Redesigning a minibinder against a Fur-family protein, one candidate at a time

The target was a bacterial protein of the ferric uptake regulator (Fur) family, a group best known as metal-responsive, DNA-binding regulators; the chain used here may be only one domain of it. The site posed a mixed chemical problem. Nonpolar target residues L3, W7, L41 and V46 offered greasy surface, but the acidic D4 and E39 and the polar Q36 and N37 lay among them. A binder had to bury nonpolar side chains without leaving charges badly matched. Every structure and outcome below is a model's prediction, and no experiment has tested any of them.

Target sequence: MVLDLLWMEKSHLSARDIFEKLNSRGRSIGHTSVYQNLEALQSAGVIECLDRANGRLYGYRSDPHSHLTCLDSGEIEDIDVELPQDLLDQIQQRTGFRIESYTLQLNGRRLLER

The starting binder was a small helical protein of 73 residues. Its helices 3 and 4 supplied most of the contacts, with F42, K46 and A49 on the former and P57, L60, R61, L64, L65 and E68 on the latter.

Starting binder: SPPSKRERAREALEEIAREEGLSPEEFDFLAAVAFLIADGNFAVAKELAKGLTPRQPRILRRMLLAIEEIERQ

A model of the two together, with the target as the first chain:
């Protein structure tokens, strides 16, 4: 139920958001049950938990991945971005390190006129 | 007679186990955790989940989604 909601929403939600969305679907679910479910899923590594200025947010992906944060709203999107191999090669040459993994944390604003 | 939702869920988990190459011991453990979560036994599931290996959270996620899909039918 909680996991299915996170999967369908494809966004990062607070425990309160999750509670409200589940109850708006005609379910009578207590706050404690929602928090305990989230704790079990996070402890099992099934979901991710992100600490942000507005509190703790939960996302459906737990594999290493990239995020795009909207600076106006604080909303976080999961993104799949692969850097061009020639850029990775340049970084490896410059640093002398073999790069084995990376994630991007992008912060930005919607592309609209001012 | 037709299989129950729980029997269909277990069959789905067995197929996931074959695809992922789980040993019988890994399957028994992960299926137990998945059904504990599905049944709302979160405190027990949380304690057991501390013993997961690094690849197992992804497999557990597959199992949980499969159980939820069948229970919605």
């Amino acid at each position: 139920m909680v996991l299915d909601l996170l999967w369908m929403e494809k966004s990062h939600l607070s425990a309160r958001d999750i509670f409200e969305k589940l109850n708006s679907r005609g379910r009578s679910i207590g706050h404690t049950s929602v928090y305990q479910n989230l704790e079990a899923l996070q402890s099992a590594g099934v979901i991710e938990c992100l600490d942000r200025a507005n509190g703790r947010l939960y996302g459906y992906r737990s594999d290493p991945h990239s995020h795009l944060t909207c600076l106006d709203s604080g909303e976080i999107e999961d993104i799949d971005v692969e850097l061009p191999q020639d850029l990775l090669d340049q970084i490896q040459q410059r640093t002398g390190f073999r790069i084995e993994s990376y994630t991007l944390q992008l912060n930005g604003r919607r592309l609209l006129e001012r | 007679s037709p299989p129950s939702k729980r029997e269909r869920a277990r069959e789905a988990l067995e197929e996931i186990a074959r695809e992922e190459g789980l040993s019988p011991e890994e399957f028994d453990f992960l299926a137990a955790v998945a059904f504990l979560i599905a049944d709302g036994n979160f405190a027990v599931a949380k304690e057991l989940a501390k013993g997961l290996t690094p690849r197992q959270p992804r497999i557990l996620r597959r199992m949980l989604l499969a159980i939820e899909e069948i229970e919605r039918q």

Candidate 1 carried the substitutions I37L, Q56G and P57K. Taken together, they gave a variant that may well bind the target less tightly than the running best, which at this point was the starting design. I37 on helix 2 had packed against the target's L41, and P57, early in helix 4, against A44 and G45; Q56 had no steady contact. With the changes in place, the model no longer placed the binder reliably. Glycine tends to loosen helices, so Q56G may have contributed, but the three effects cannot be separated. The starting design was kept.

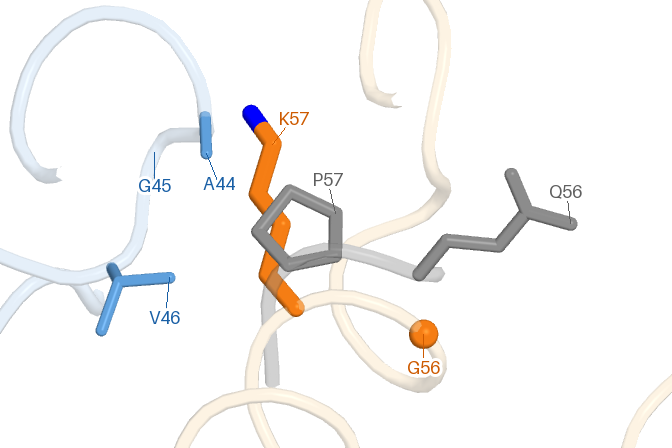
Close-up of P57K and Q56G near target residues A44, G45 and V46, with the old side chains in gray, the new ones in orange and the target in blue. In every panel, a dashed line is a polar contact in that particular model; the text follows the consensus of the predictions, so the two can differ.

Candidate 2 carried R61F and L64I, both on helix 4. The predicted binding outcome, with the running best as the point of comparison, was a gain. R61 had packed on V46 and Y60 of the target, and its side chain had hydrogen-bonded to the backbone of Y60. F61 gave up that bond but reached L3 and W7 as well as V46 and Y60. I64 kept the contact with L3 that L64 had made and lost the one with V46. A nonpolar ring probably suits this greasy patch better than a charged chain, although L64I came along with it. Both substitutions were carried forward.

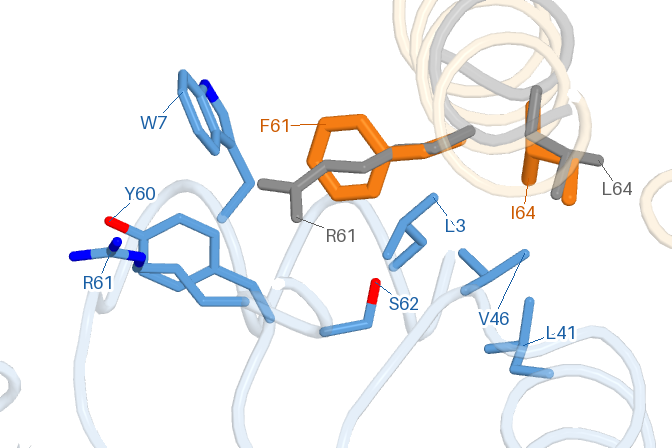
Close-up of R61F and L64I near target residues L3, W7, L41, V46 and Y60.

Candidate 3 carried K46Y and I64V. One would expect this variant to bind the target much more weakly than the running best. K46, on helix 3, had been resting against the target's S43, and I64 against L3. The model found no dependable arrangement for the new pair. A stiff ring at 46 may fit less easily than the flexible chain it replaced, but I64V could equally have done the harm. Neither change was kept.

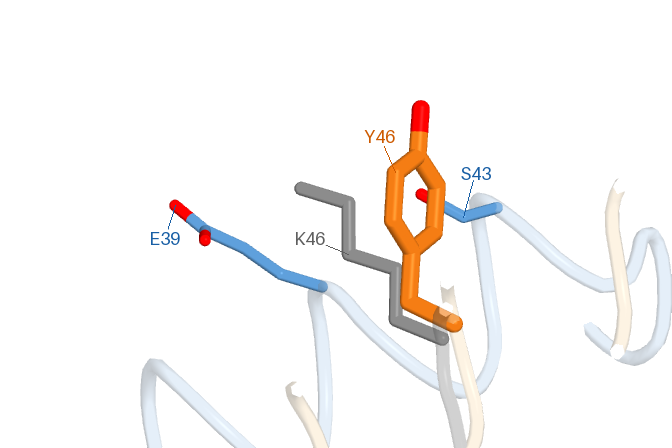
Close-up of K46Y, laid onto the earlier design's pose, near target residues E39 and S43.

Candidate 4 carried F61A, M63I and L65A. As a set, they may well leave the binder holding the target far less tightly than the running best. F61 had packed on L3, W7, V46 and Y60, and L65, one helical turn along, on L3, D4 and W7; M63 had touched nothing on the target steadily. Two large nonpolar side chains were thus cut down to alanine at once, and the likely reason for the loss is the missing greasy surface. How much each contributed is unknown. The running best stood.

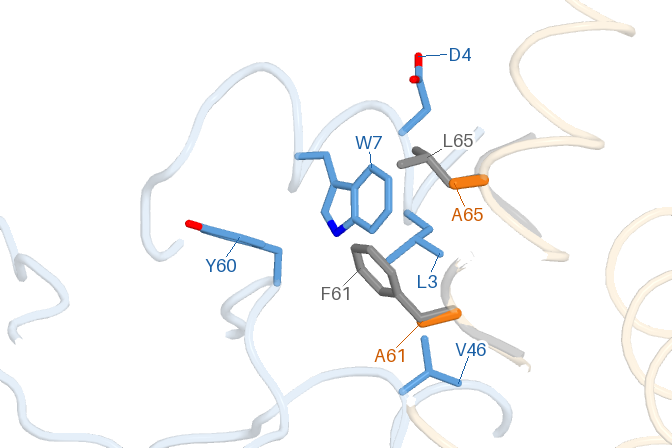
Close-up of F61A and L65A near target residues L3, D4, W7, V46 and Y60.

Candidate 5 carried F61Y, L65A and R72N. The predicted binding outcome, set against the running best, was a heavy loss. F61 and L65 had the contacts just described, while R72, near the end of the chain, had formed a salt bridge with the target's D4. The variant kept an aromatic ring at 61 but added a hydroxyl to it, shrank L65 again and removed a positive charge. The lost bulk at 65 is a reasonable suspect, though not an isolated one. The design stayed as it was.

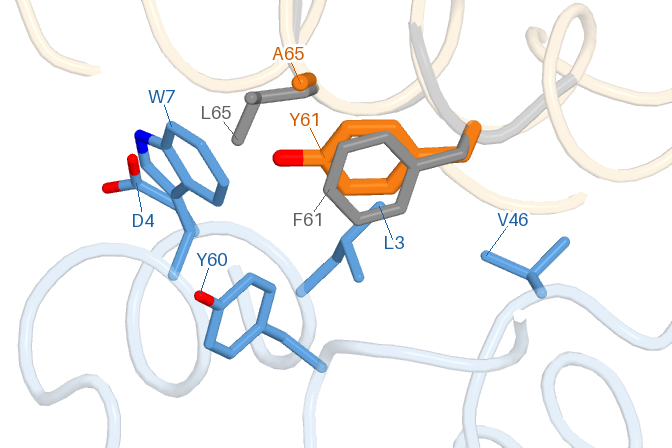
Close-up of F61Y and L65A, laid onto the earlier design's pose, near target residues L3, D4, W7, V46 and Y60.

Candidate 6 carried P57I, E68F and E69N, all on helix 4. One would expect it to bind the target far more weakly than the running best. E68 had used its side chain to hydrogen-bond to the backbone of M1, L3 and D4, and had packed on M1 and L3. P57 had touched G45, and E69 had sat unfavorably close to D4, another negative charge. Removing that clash did not rescue the candidate. Phenylalanine cannot replace the hydrogen bonds of E68, which may explain part of the loss. None of the three was retained.

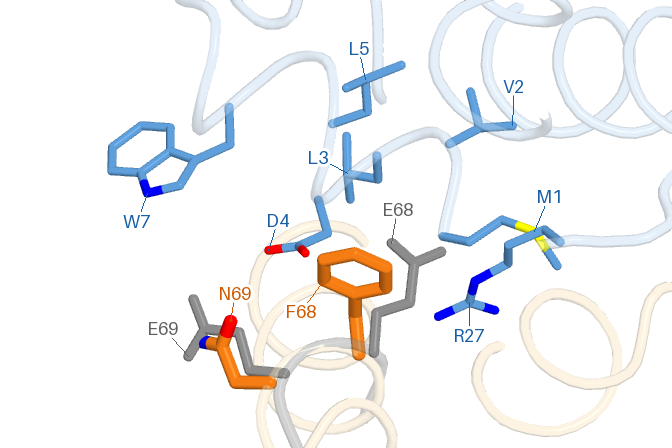
Close-up of E68F and E69N, laid onto the earlier design's pose, near target residues M1, L3, D4 and R27.

Candidate 7 carried F61H, I64A and E69L. In combination, they may well bind the target much less tightly than the running best. F61 had covered L3, W7, V46 and Y60, and I64 had added to the packing on L3. Histidine is more polar than phenylalanine and alanine is smaller than isoleucine, so both changes probably weakened the nonpolar contact. E69L took a negative charge away from D4, yet the model still could not seat the binder with any certainty. The running best was unchanged.

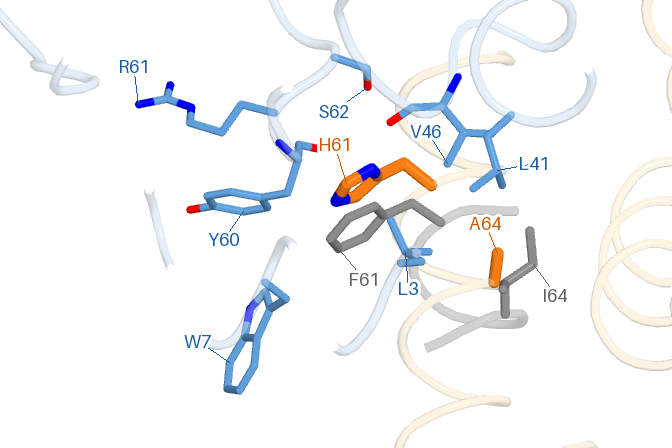
Close-up of F61H and I64A near target residues L3, W7, L41, V46 and Y60.

Candidate 8 carried L65W and E69Q. The predicted binding outcome, measured against the running best, was a large loss. L65 had nestled against L3, D4 and W7 of the target, and E69 had remained close to the like-charged D4. Tryptophan is nonpolar enough for this surface but much larger than leucine, so crowding is a plausible cause. Neutralizing E69 did not compensate. Both changes were dropped.

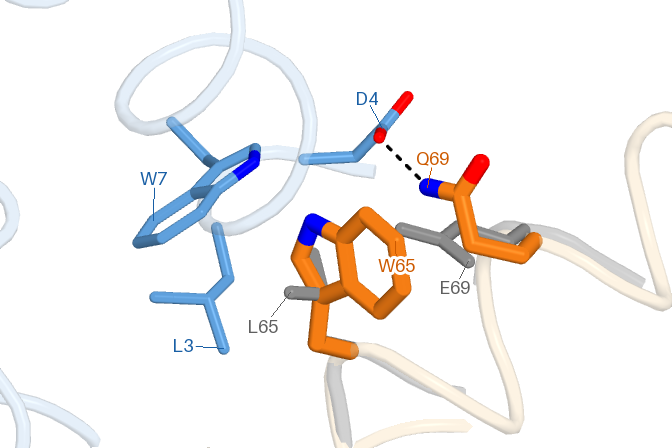
Close-up of L65W and E69Q near target residues L3, D4 and W7.

Candidate 9 carried F42H, L65W and E69N. One would expect it to bind the target far more weakly than the running best. F42, on helix 3, had packed on S33, Q36, N37 and A40, at the other end of the interface from L65. The outcome resembled that of the previous candidate, which also contained L65W, so the oversized side chain at 65 is again a suspect. What F42H did by itself cannot be read from this result. The design was left alone.

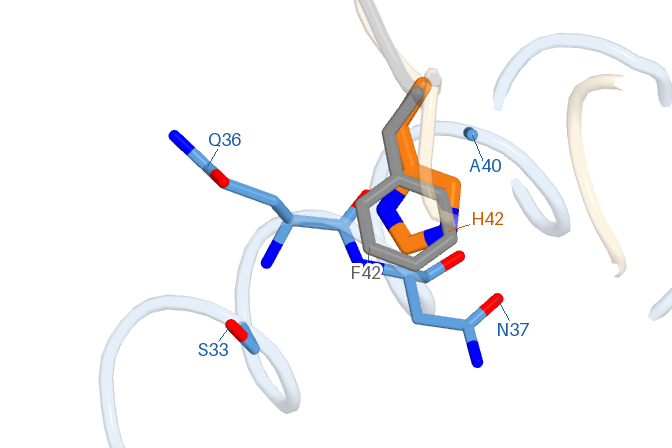
Close-up of F42H, laid onto the earlier design's pose, near target residues S33, Q36, N37 and A40.

Candidate 10 carried K46M, E69R and R72P. Together, these may well bind the target far more tightly than the running best. K46 had touched S43; M46 packed on E39 and A40 instead. E69 had faced D4 with the same charge, whereas R69 formed a salt bridge with it. P72 gave up the salt bridge that R72 had made with D4 and came only marginally near R27, while the neighboring Q73 now packed on M1 and hydrogen-bonded to R27 through its own backbone. Turning a repulsion into an attraction at 69 is the most natural explanation, but the three changes were not tested apart. All three were adopted.

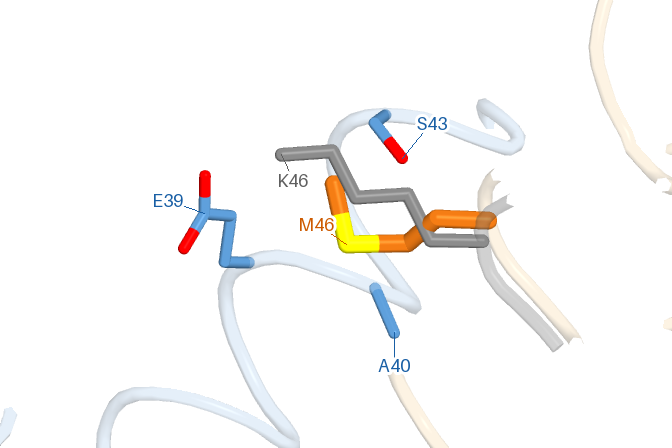
Close-up of K46M near target residues E39, A40 and S43.

Candidate 11 carried F42Y, V44E and I67V. The predicted binding outcome, relative to the running best, was a gain. Y42 packed on the same target residues as F42 had, namely Q36, N37 and A40. Positions 44 and 67 had no steady target contact before or after. Elsewhere, I64 picked up a contact with L41. The tyrosine hydroxyl is at least compatible with polar neighbors such as Q36 and N37, but the contacts do not really account for the improvement. The three substitutions became part of the running best.

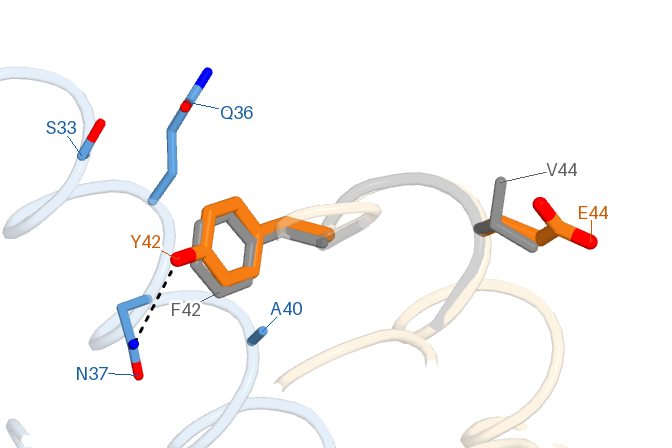
Close-up of F42Y and V44E near target residues S33, Q36, N37 and A40.

Candidate 12 carried P57D, F61M and R69I. One would expect it to bind the target far more weakly than the running best. P57 had packed on G45, F61 on its usual four residues, and R69 had both packed on D4 and paired with its charge. Isoleucine cannot form that salt bridge, which probably hurt, and methionine replaced the ring at 61 with a flexible chain. The shares of blame remain open. Nothing was carried over.

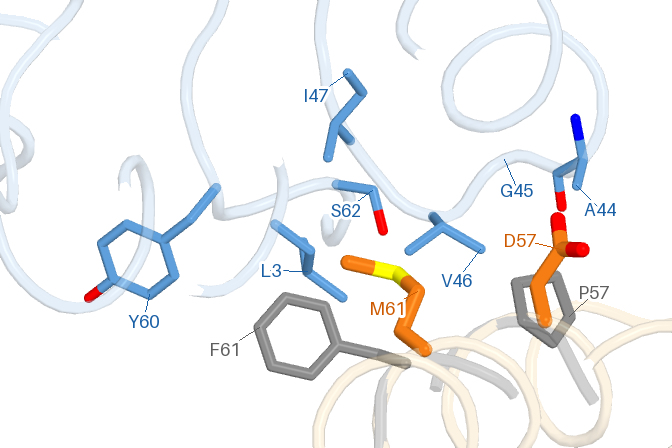
Close-up of F61M and P57D, laid onto the earlier design's pose, near target residues L3, G45, V46 and Y60.

Candidate 13 carried M46H, F61Y and E68L. Jointly, they may well bind the target much less tightly than the running best. M46 had lain against E39, A40 and S43, and E68 had held the backbone of M1, L3 and D4 with its side chain. Leucine has no group to make those hydrogen bonds, a likely cost here. F61Y was present in a second failed combination, but it has not been tested apart from other changes. The running best held.

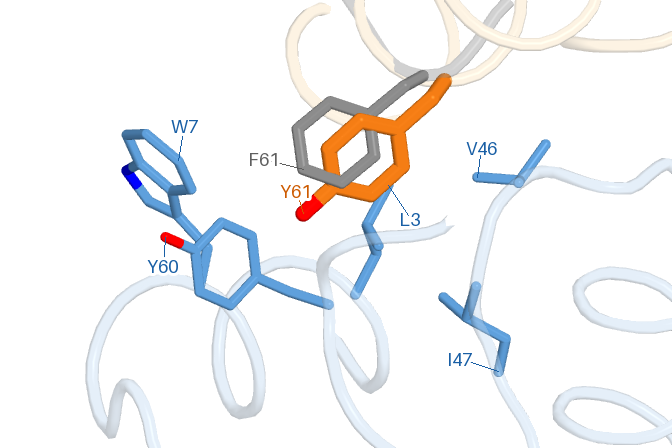
Close-up of F61Y, laid onto the earlier design's pose, near target residues L3, W7, V46 and Y60.

Candidate 14 carried Y42V, L52Q and L60I. The predicted binding outcome, against the running best, was a severe loss. Y42 had packed on Q36, N37 and A40, L52 in a loop on A44, and L60 on V46. Valine is smaller than tyrosine and has no ring, so contact with the helix 3 end of the site was probably reduced. The polar Q52 and the reshaped I60 may also have mattered. None of the three was accepted.

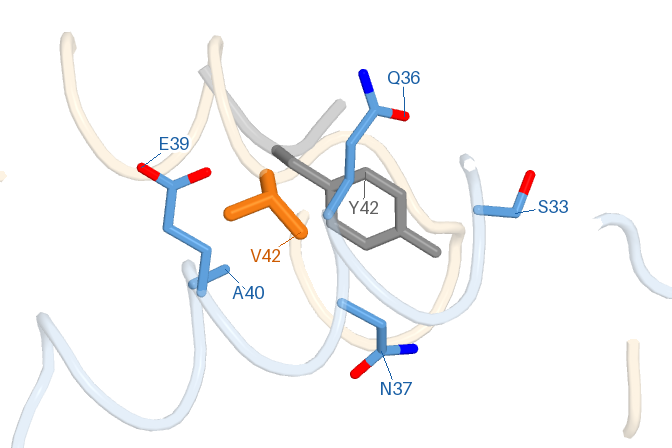
Close-up of Y42V, laid onto the earlier design's pose, near target residues Q36, N37 and A40.

Candidate 15 carried F61W, L65F and R69M. One would expect it to bind the target far more weakly than the running best. The first two changes kept nonpolar, aromatic character against L3, W7 and V46 but added bulk at adjoining positions; the third discarded the salt bridge between R69 and the target's D4. Crowding and the lost charge are both plausible causes, and this candidate cannot distinguish them. The design did not change.

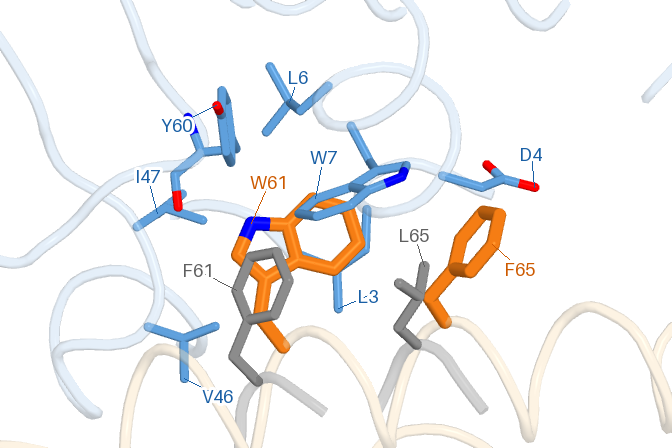
Close-up of F61W and L65F near target residues L3, D4, W7, V46 and Y60.

Candidate 16 carried V33I and T53S. The pair may well bind the target about as tightly as the running best. V33, on helix 2, and T53, in a loop, had no steady contact with the target, and their replacements made none. Both changes were also chemically mild, which fits the flat result. With nothing gained, the running best was retained.

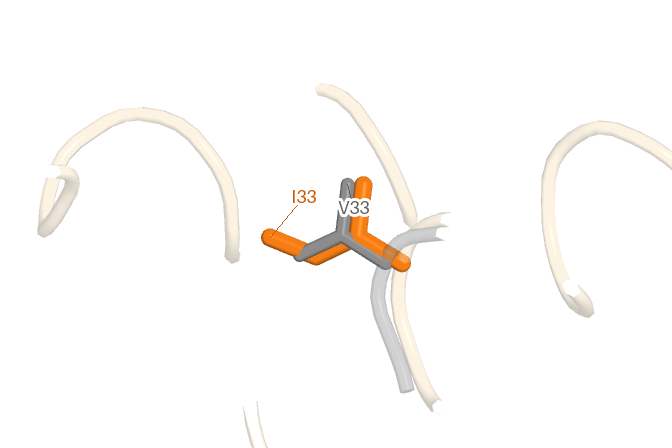
Close-up of V33I, with no target residue close enough to be drawn.

Candidate 17 carried P57L, L65V and E68D. The predicted binding outcome, compared with the running best, was a large loss. P57 had packed on G45, L65 on L3, D4 and W7, and E68 had bonded to the backbone of M1, L3 and D4. Aspartate keeps the charge of glutamate but is shorter, so it may not reach as well; valine is likewise smaller than leucine. Which change did the damage is unresolved. All were set aside.

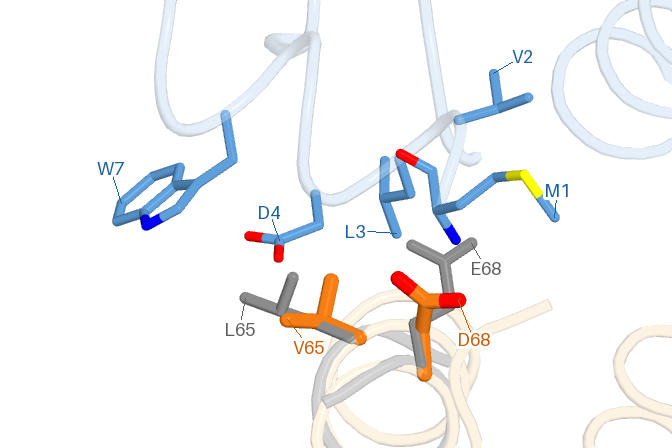
Close-up of E68D and L65V, laid onto the earlier design's pose, near target residues M1, L3, D4 and W7.

Candidate 18 carried F29R and T53S. One would expect it to bind the target about as tightly as the running best. Neither position had a steady target contact before or after, even though F29R exchanged a nonpolar ring for a positive charge. Small shifts appeared elsewhere: I37 gained a contact with A40, and L52 lost its contact with A44. These apparently made little net difference. The running best was not replaced.

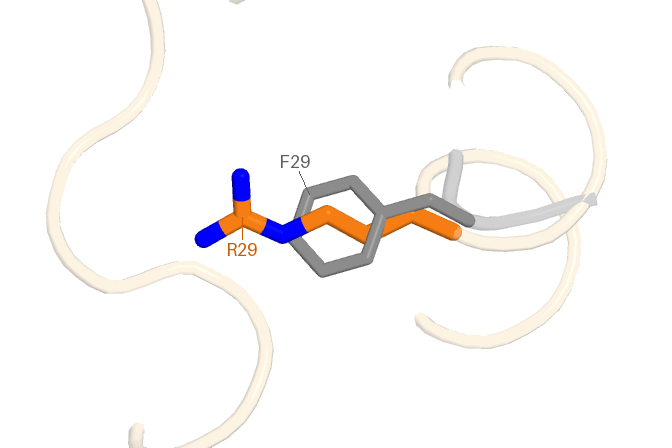
Close-up of F29R, with no target residue close enough to be drawn.

The overall best was therefore the design reached with candidate 11, carrying R61F, L64I, K46M, E69R, R72P, F42Y, V44E and I67V. It is predicted to bind far better than the starting design, and the model placed it with confidence.

Final binder: SPPSKRERAREALEEIAREEGLSPEEFDFLAAVAFLIADGNYAEAMELAKGLTPRQPRILFRMILAVERIEPQ

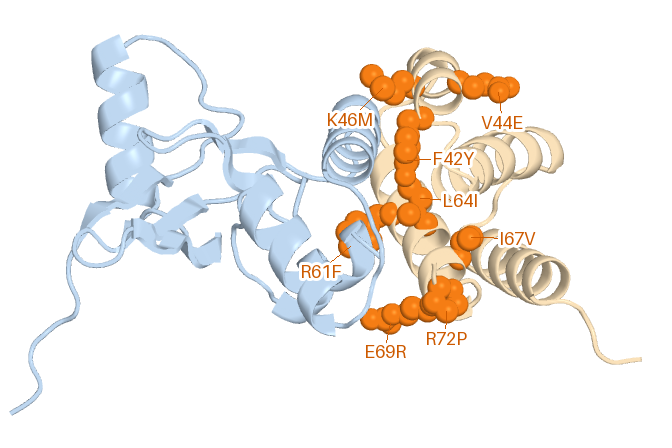
The whole final complex, with the target in pale blue, the binder in pale orange and the side chains that differ from the start shown as orange spheres.

What this target wants from a binder, as far as the predictions go, is a nonpolar core on helix 4 flanked by well-placed charges. They favor phenylalanine at 61, against L3, W7, V46 and Y60, and leucine at 65, against L3, D4 and W7; every alternative tried at either position, smaller, larger or more polar, belonged to a losing combination. Isoleucine at 64 supports that core. Beside it, the predictions favor glutamate at 68, whose side chain bonds to the backbone of M1, L3 and D4, and a positive arginine at 69 to pair with D4. Neutral residues at 69 never appeared in an improved candidate.

On helix 3, an aromatic residue at 42 suits Q36, N37 and A40, and a flexible methionine at 46 suits E39, A40 and S43. Proline at 57 is best left alone, since four different replacements all appeared in losing sets. The things to avoid are negative charge facing D4, lost bulk or crowding around L3 and W7, and the loss of E68's hydrogen bonds. Positions 29, 33 and 53, away from the target, seem tolerant. Because substitutions were always made in groups, these are preferences to test one at a time rather than settled rules.